Target, a YlbF family regulator from a Tissierellia bacterium: MNPYDKARELAKAIEGSAQYKNFQEAKALIEEKPSAKAMVEDFQKKQLELQKRVLAGEEIDEKAQENLQELYSVLALDPDAANFLNTEFSLGQMIQEIMNILTDVLER

Starting binder, a 91-residue minibinder: DEDEEDEEGEEIAEQFEARYGPDLRQARKIRRLMKKLEEAEDDEDRERLKLLIQMKLLELRMNAKIQGYSPEQMEAFEEFEEEIEEAIARR

Modelled complex:
Amino acid sequence: MNPYDKARELAKAIEGSAQYKNFQEAKALIEEKPSAKAMVEDFQKKQLELQKRVLAGEEIDEKAQENLQELYSVLALDPDAANFLNTEFSLGQMIQEIMNILTDVLER
Amino acid sequence: DEDEEDEEGEEIAEQFEARYGPDLRQARKIRRLMKKLEEAEDDEDRERLKLLIQMKLLELRMNAKIQGYSPEQMEAFEEFEEEIEEAIARR
């Protein structure tokens, strides 16, 4: 059994998945909406900032979480932005599960 | 009614946590693994922990690419990746 060949097969399976196809379609639609795209990018920037603070050992304050929830609520009013975020989450969940399978090998 | 507002706030927080908590959860896992690495006394455990941390960083990088980070956002992400890589290399 050749792990490299299996990895290439996995990559093809991801590329052919509903999660990947839905994400690519949603991304293309949001690219045509500058206002919604800008809001998604602001949301992503703030998410990254929170990730960095957690990695540094900081507690996430309630105000930072409220700001992100507010942005989420506004984004959800735009059907294309909401769909983009949904497809992003679904693809991310699939990747997370695949990565867990791989990391489980390292914990044996 | 303030009680109803508190209940609605909890529902929004649960929805937000369900959708975006995974990224913060991964960051917390990396932090915990780094603490375990600092305490590890066995070379085999240290190398295993370093690999786990690197795979979790890869997961975060893949999420950033999926989210469509701009070049500026990717640069910021790469800077903290480098900080983590340097920190674990010292162990």

The site was a mostly helical surface of the target, with both nonpolar and polar side chains. All structures and effects on binding described here came from computation, and none from experiment. The starting binder could not be placed on the target with confidence. Mutations always refer to the binder.

The first design, L52K/E59K/E75G, was predicted to bind better than the starting sequence, and it took up a defined position. Lys59, in the binder's second helix, hydrogen-bonded to target Asn100, while Lys52 and Gly75 made no lasting contact. The mutations also made the binder less negative, which may have suited an acidic target, but none was tested alone. All three were carried forward.

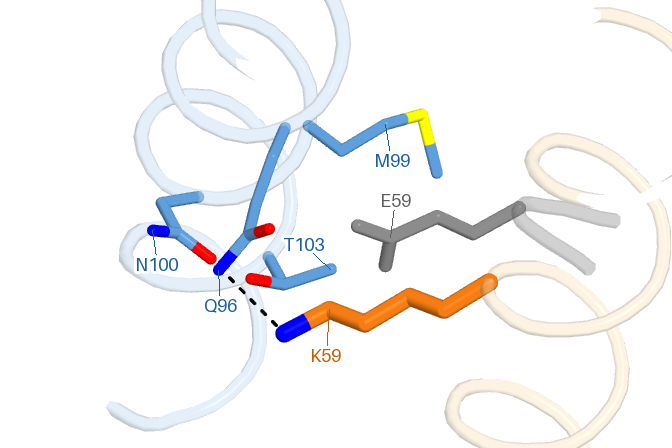
E59K beside target Gln96, Met99, Asn100 and Thr103, with the old side chain gray, the new one orange and target residues blue. In every panel, a dashed line is a polar contact in that particular model; the discussion ignores those that don't recur across predictions.

By prediction, the A27V variant bound about as tightly as the best design so far. In the first helix, Ala27 had rested against target Val54 and Leu55, and the larger valine also reached Gln51. Contacts elsewhere were both gained and lost, and alanine stayed.

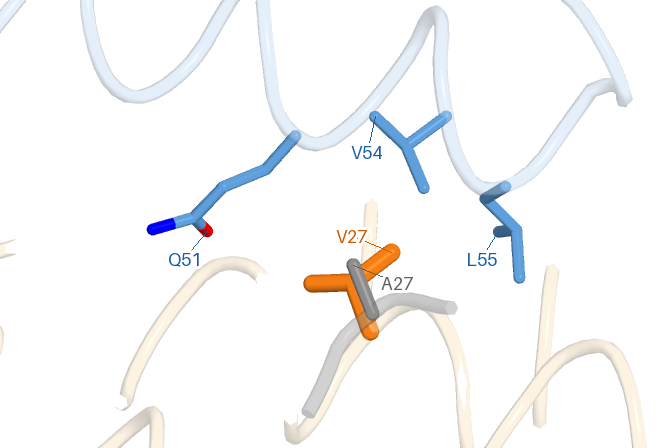
A27V with target Gln51, Val54 and Leu55.

Once A18V/L24I was introduced, the modelled binding became neither tighter nor weaker. Val18 packed against target Phe89, which alanine had only grazed. Ile24 kept leucine's contacts with target Leu50 and Gln51 and added Val54. This extra nonpolar contact along the first helix brought no evident benefit, and the pair was dropped.

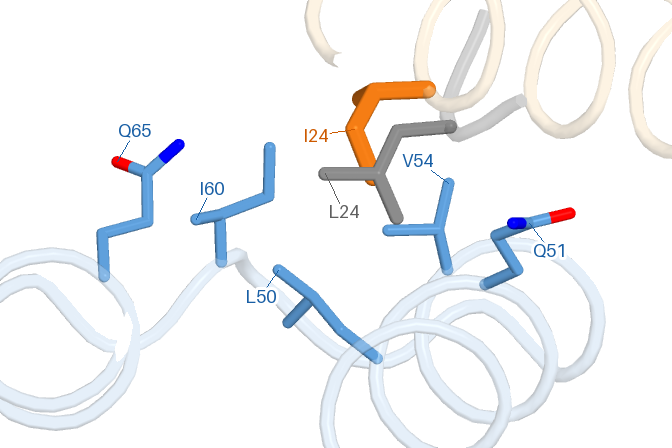
L24I with target Leu50, Gln51 and Val54.

With I12V/R19K/L60Q, the complex was expected to be as stable as before. Val12 lay against target Tyr72 and Ser73, as isoleucine had. Lys19, also long and positive, reproduced arginine's hydrogen bonds to target Tyr72 and Asn86 and its packing on Tyr72 and Phe89. Gln60 turned a faint contact with target Gln51 into a hydrogen bond. None was retained.

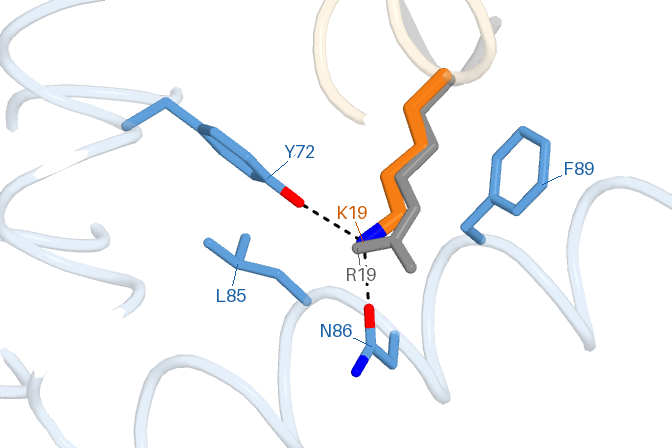
R19K with target Tyr72, Asn86 and Phe89.

The R28F/L60E/I66N variant was predicted to bind less avidly than the best design so far, and its placement became uncertain. Previously, Arg28 had touched target Val54, Leu60 had brushed Gln51, and Ile66 had covered Leu91, Gly92 and Ile95. A polar asparagine would be poorly suited to that nonpolar patch, although the new ring or negative charge could also have been responsible. The set was discarded.

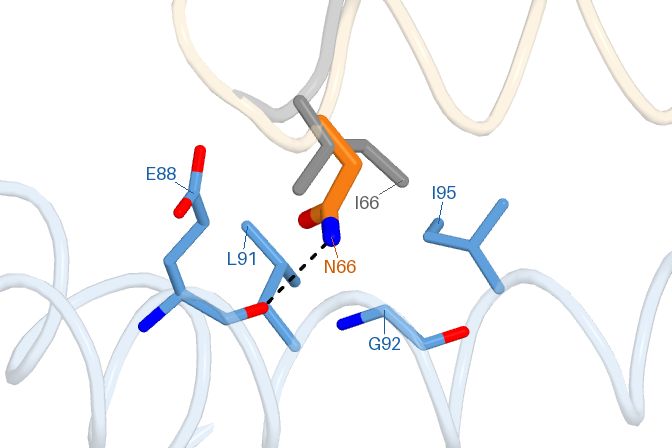
I66N with target Glu88, Leu91, Gly92 and Ile95.

Next to the best design so far, L24Y/R31K/Y69F bound worse in the model and had no reliable position on the target. Leu24 had packed on target Leu50 and Gln51, Arg31 on Gly57, and the binder's loop residue Tyr69 on Gln44 and Leu48. Tyrosine at 24 was the largest increase in bulk and may have crowded the interface, but its effect was not isolated. These mutations were set aside.

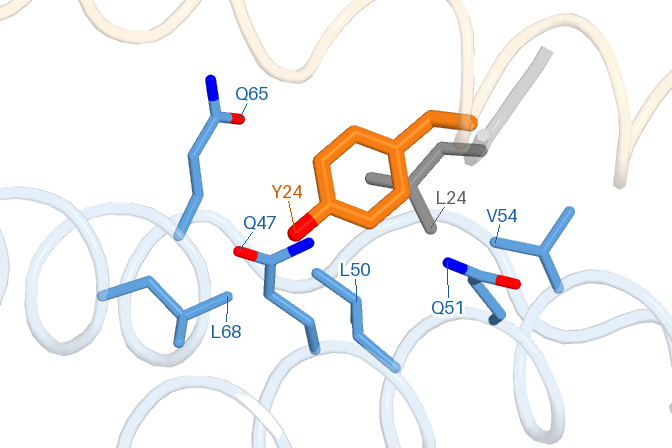
L24Y with target Gln47, Leu50, Gln51 and Val54.

The Y20F/M62V/Y69F variant was computed to bind roughly as tightly as the best design so far. Tyr20 had hydrogen-bonded to target Glu88 and packed on Phe43, Gln47 and Tyr72; phenylalanine, lacking the hydroxyl, kept only Gln47. Val62 reached target Met99, where methionine had made no consistent contact, and Phe69 kept tyrosine's partners. Losses and gains may have cancelled, and nothing was adopted.

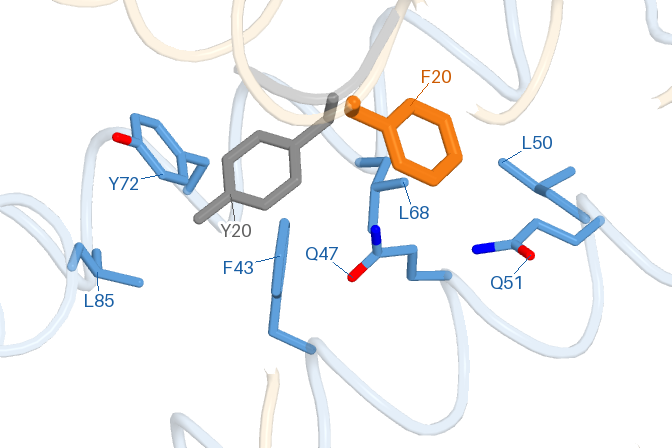
Y20F with target Phe43, Gln47 and Tyr72.

Once I66V/A76V was introduced, the design became a tighter binder by prediction. The shorter Val66 still covered target Leu91, Gly92 and Ile95 and now touched Glu88. In the third helix, Val76 packed on target Leu48, which alanine had hardly reached. Binder Arg31 also gained a hydrogen bond to the backbone of target Leu55, and binder Ala18 settled against target Phe89. Trimming one side chain and enlarging another may have improved the overall seating. Both mutations were carried forward.

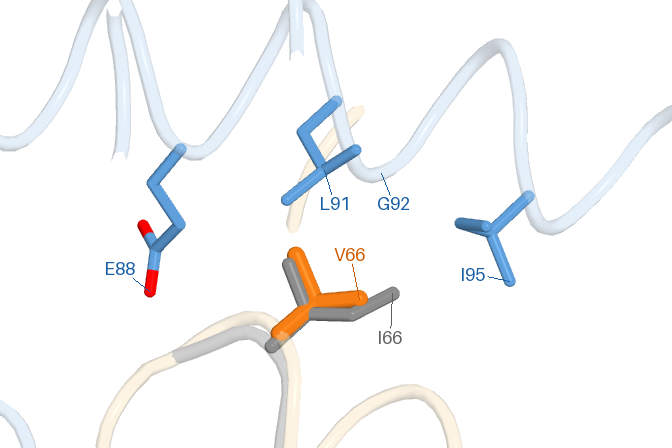
I66V with target Glu88, Leu91, Gly92 and Ile95.

Adding F16I/R31P left the modelled complex about as stable as before. Phe16 had spanned target Phe43, Leu68, Gln69 and Tyr72, whereas isoleucine reached only the last two. Pro31 stayed against target Leu55 and Gly57 but could not donate arginine's hydrogen bond. The contacts did not explain why these losses cost so little. The pair was not kept.

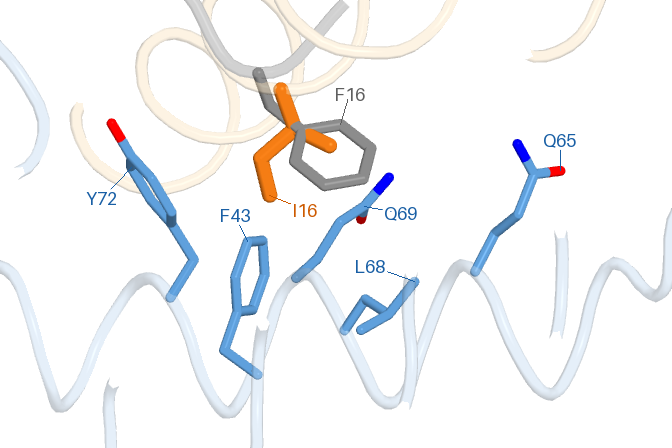
F16I with target Phe43, Leu68, Gln69 and Tyr72.

The A27W variant was expected to bind about as well as the best design so far. Tryptophan kept target Leu55, gave up Val54, and both packed on and hydrogen-bonded to Gln51. Binder Ile30 meanwhile lost its contact with target Leu55. There seemed to be room for a large ring but no net gain, so Ala27 remained.

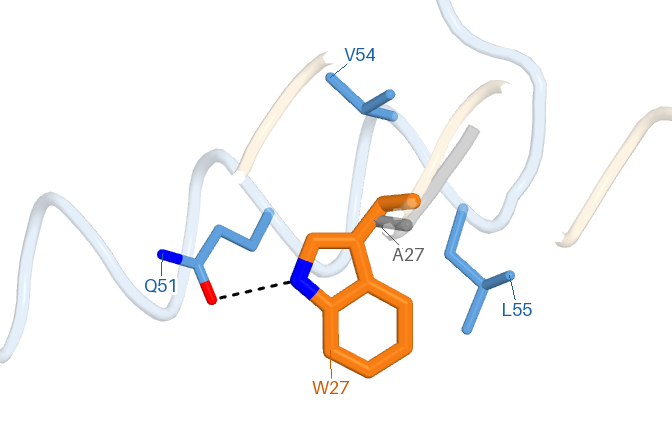
A27W with target Gln51, Val54 and Leu55.

Compared with the best design so far, R31E/V76L bound equally well in the prediction. Glu31 still lay against target Leu55 and Gly57, though the backbone hydrogen bond was gone, suggesting that a positive charge was dispensable here. Leu76, despite being longer than valine, only skimmed target Leu48. Neither was adopted.

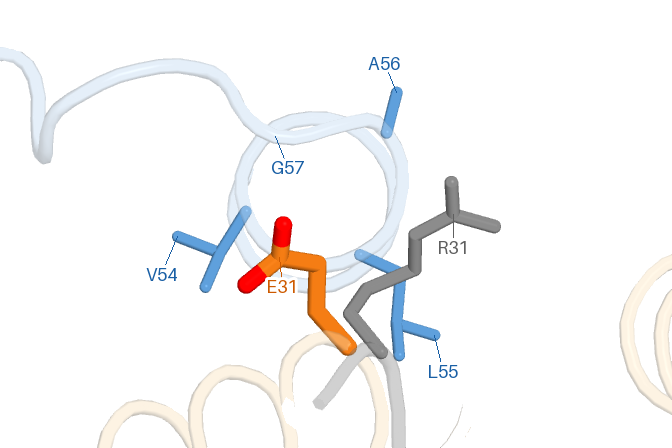
R31E with target Leu55 and Gly57.

Taken alone, M62F was predicted to bind less tightly than the best design so far. In the current complex, Met62 packed on target Ile95 and Met99, while phenylalanine touched only Met99. Valine had also touched only Met99 in an earlier design without an overall penalty, so the ring's bulk and rigidity were a likelier cause than the missing contact. Methionine stayed.

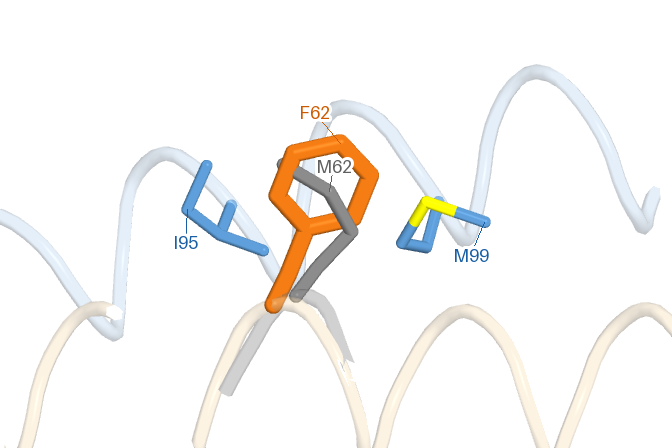
M62F with target Ile95 and Met99.

With L58A/Q73I in place, predicted binding was neither stronger nor weaker. Shortening Leu58 removed most of its contact with target Met99. In the third helix, Gln73 had packed on target Leu48, and isoleucine lay against Glu41 and Lys45 instead. Neither original contact appeared essential, and the mutations were not retained.

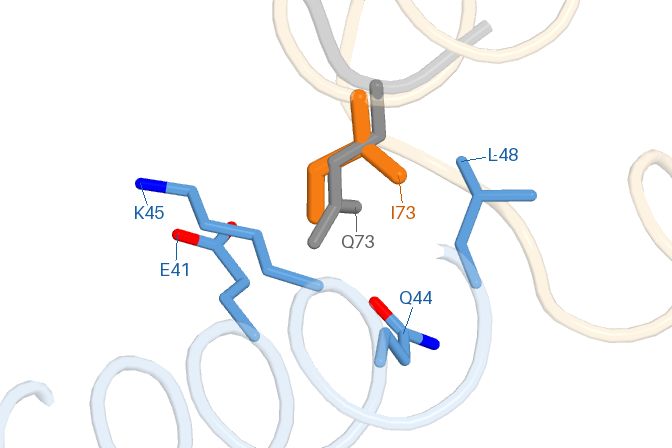
Q73I with target Glu41, Lys45 and Leu48.

When the binder acquired A27F, the computed stability of the complex was essentially unchanged. Like tryptophan, phenylalanine packed on target Gln51 and Leu55 in place of alanine's Val54 and Leu55. Binder Leu24 picked up target Val54, so contacts appeared to be redistributed without being improved. Alanine was again kept.

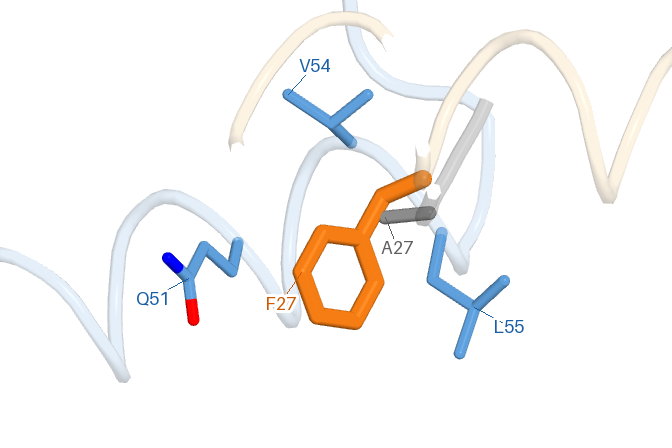
A27F with target Gln51, Val54 and Leu55.

The V76L variant was likely, by the model, to bind about as well as the best design so far. Leucine lost valine's packing on target Leu48 and made only a glancing contact with Lys52. This suggested that the Leu48 contact by itself had not accounted for the earlier gain from I66V/A76V. Valine remained.

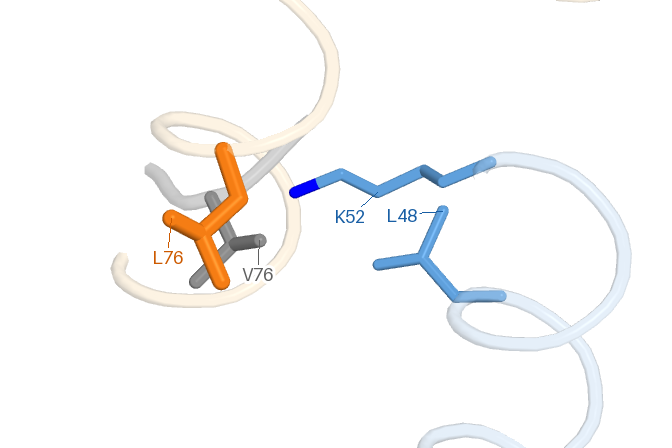
V76L with target Leu48 and Lys52.

Beside the best design so far, I12H/R19H was predicted to bind equally well. His12 moved from isoleucine's partners, target Tyr72 and Ser73, to Ser73 and Ala76. His19 kept arginine's packing on target Phe89 and added a hydrogen bond to Glu88. Both first-helix positions accommodated a polar ring, but the pair was not carried forward.

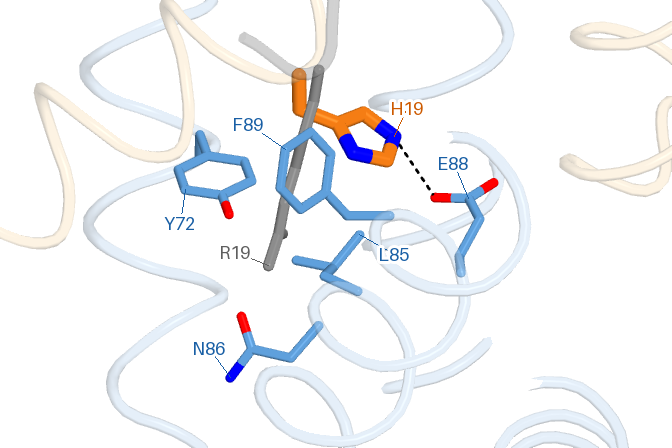
R19H with target Glu88 and Phe89.

Taken alone, Y69G was predicted to bind far more tightly than the best design so far. Tyr69 had packed on target Gln44 and Leu48, yet glycine scarcely touched Leu48. Elsewhere, binder Lys59 gained packing on target Asn100 and a backbone hydrogen bond to Gln96, and binder Arg19 packed on target Asn86, while a few other contacts disappeared. The contacts did not account for so large a gain. Since phenylalanine had brought no improvement here, removing the ring or freeing the loop's backbone may have let the helices seat better. The mutation was kept.

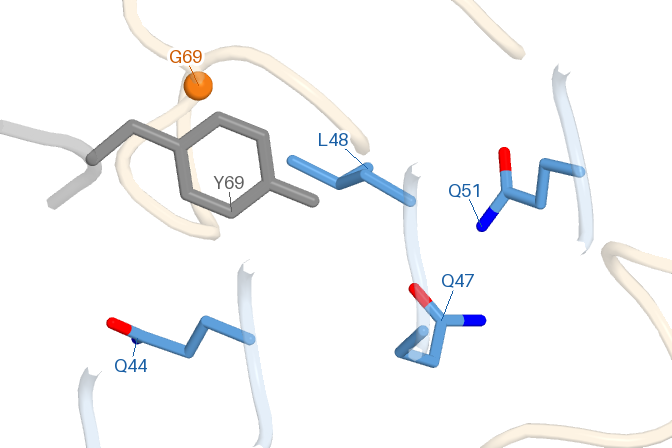
Y69G with target Gln44, Gln47, Leu48 and Gln51.

The best design overall was L52K/E59K/I66V/Y69G/E75G/A76V. It had a confidently modelled interface and was predicted to bind far better than the start.

Final binder: DEDEEDEEGEEIAEQFEARYGPDLRQARKIRRLMKKLEEAEDDEDRERLKLKIQMKLLKLRMNAKVQGGSPEQMGVFEEFEEEIEEAIARR

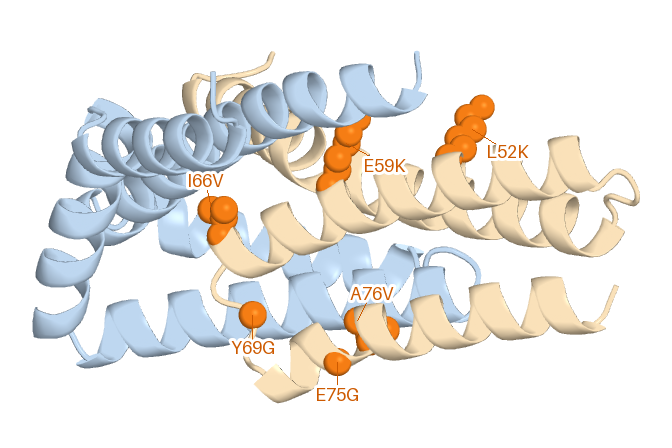
The final complex, with the target pale blue, the binder pale orange and side chains that differ from the start as orange spheres.

The predictions favored a binder that covered the target's nonpolar patches with modestly sized side chains. In the second helix, this meant flexible Met62 against target Ile95 and Met99, and compact Val66 against target Leu91 and Gly92. Alongside them, Lys59 hydrogen-bonded to target Asn100 and Thr103. The clearest single preference was for glycine over tyrosine at binder loop position 69, near target Leu48.

The first helix carried much of the remaining interface. Its Phe16 and Tyr20 packed on target Phe43 and Tyr72, its Arg19 hydrogen-bonded to target Tyr72 and Asn86, and its Leu24 lay against target Leu50 and Gln51. Similar side chains were tolerated at these positions, while binder positions 12, 27 and 31 accepted quite different ones without predicted benefit. In the third helix, valine and leucine served about equally at 76.

The predictions argued against phenylalanine at binder position 62 and, less certainly because they came with other mutations, tyrosine at 24 and asparagine at 66. Extra contacts alone were a poor guide to predicted binding.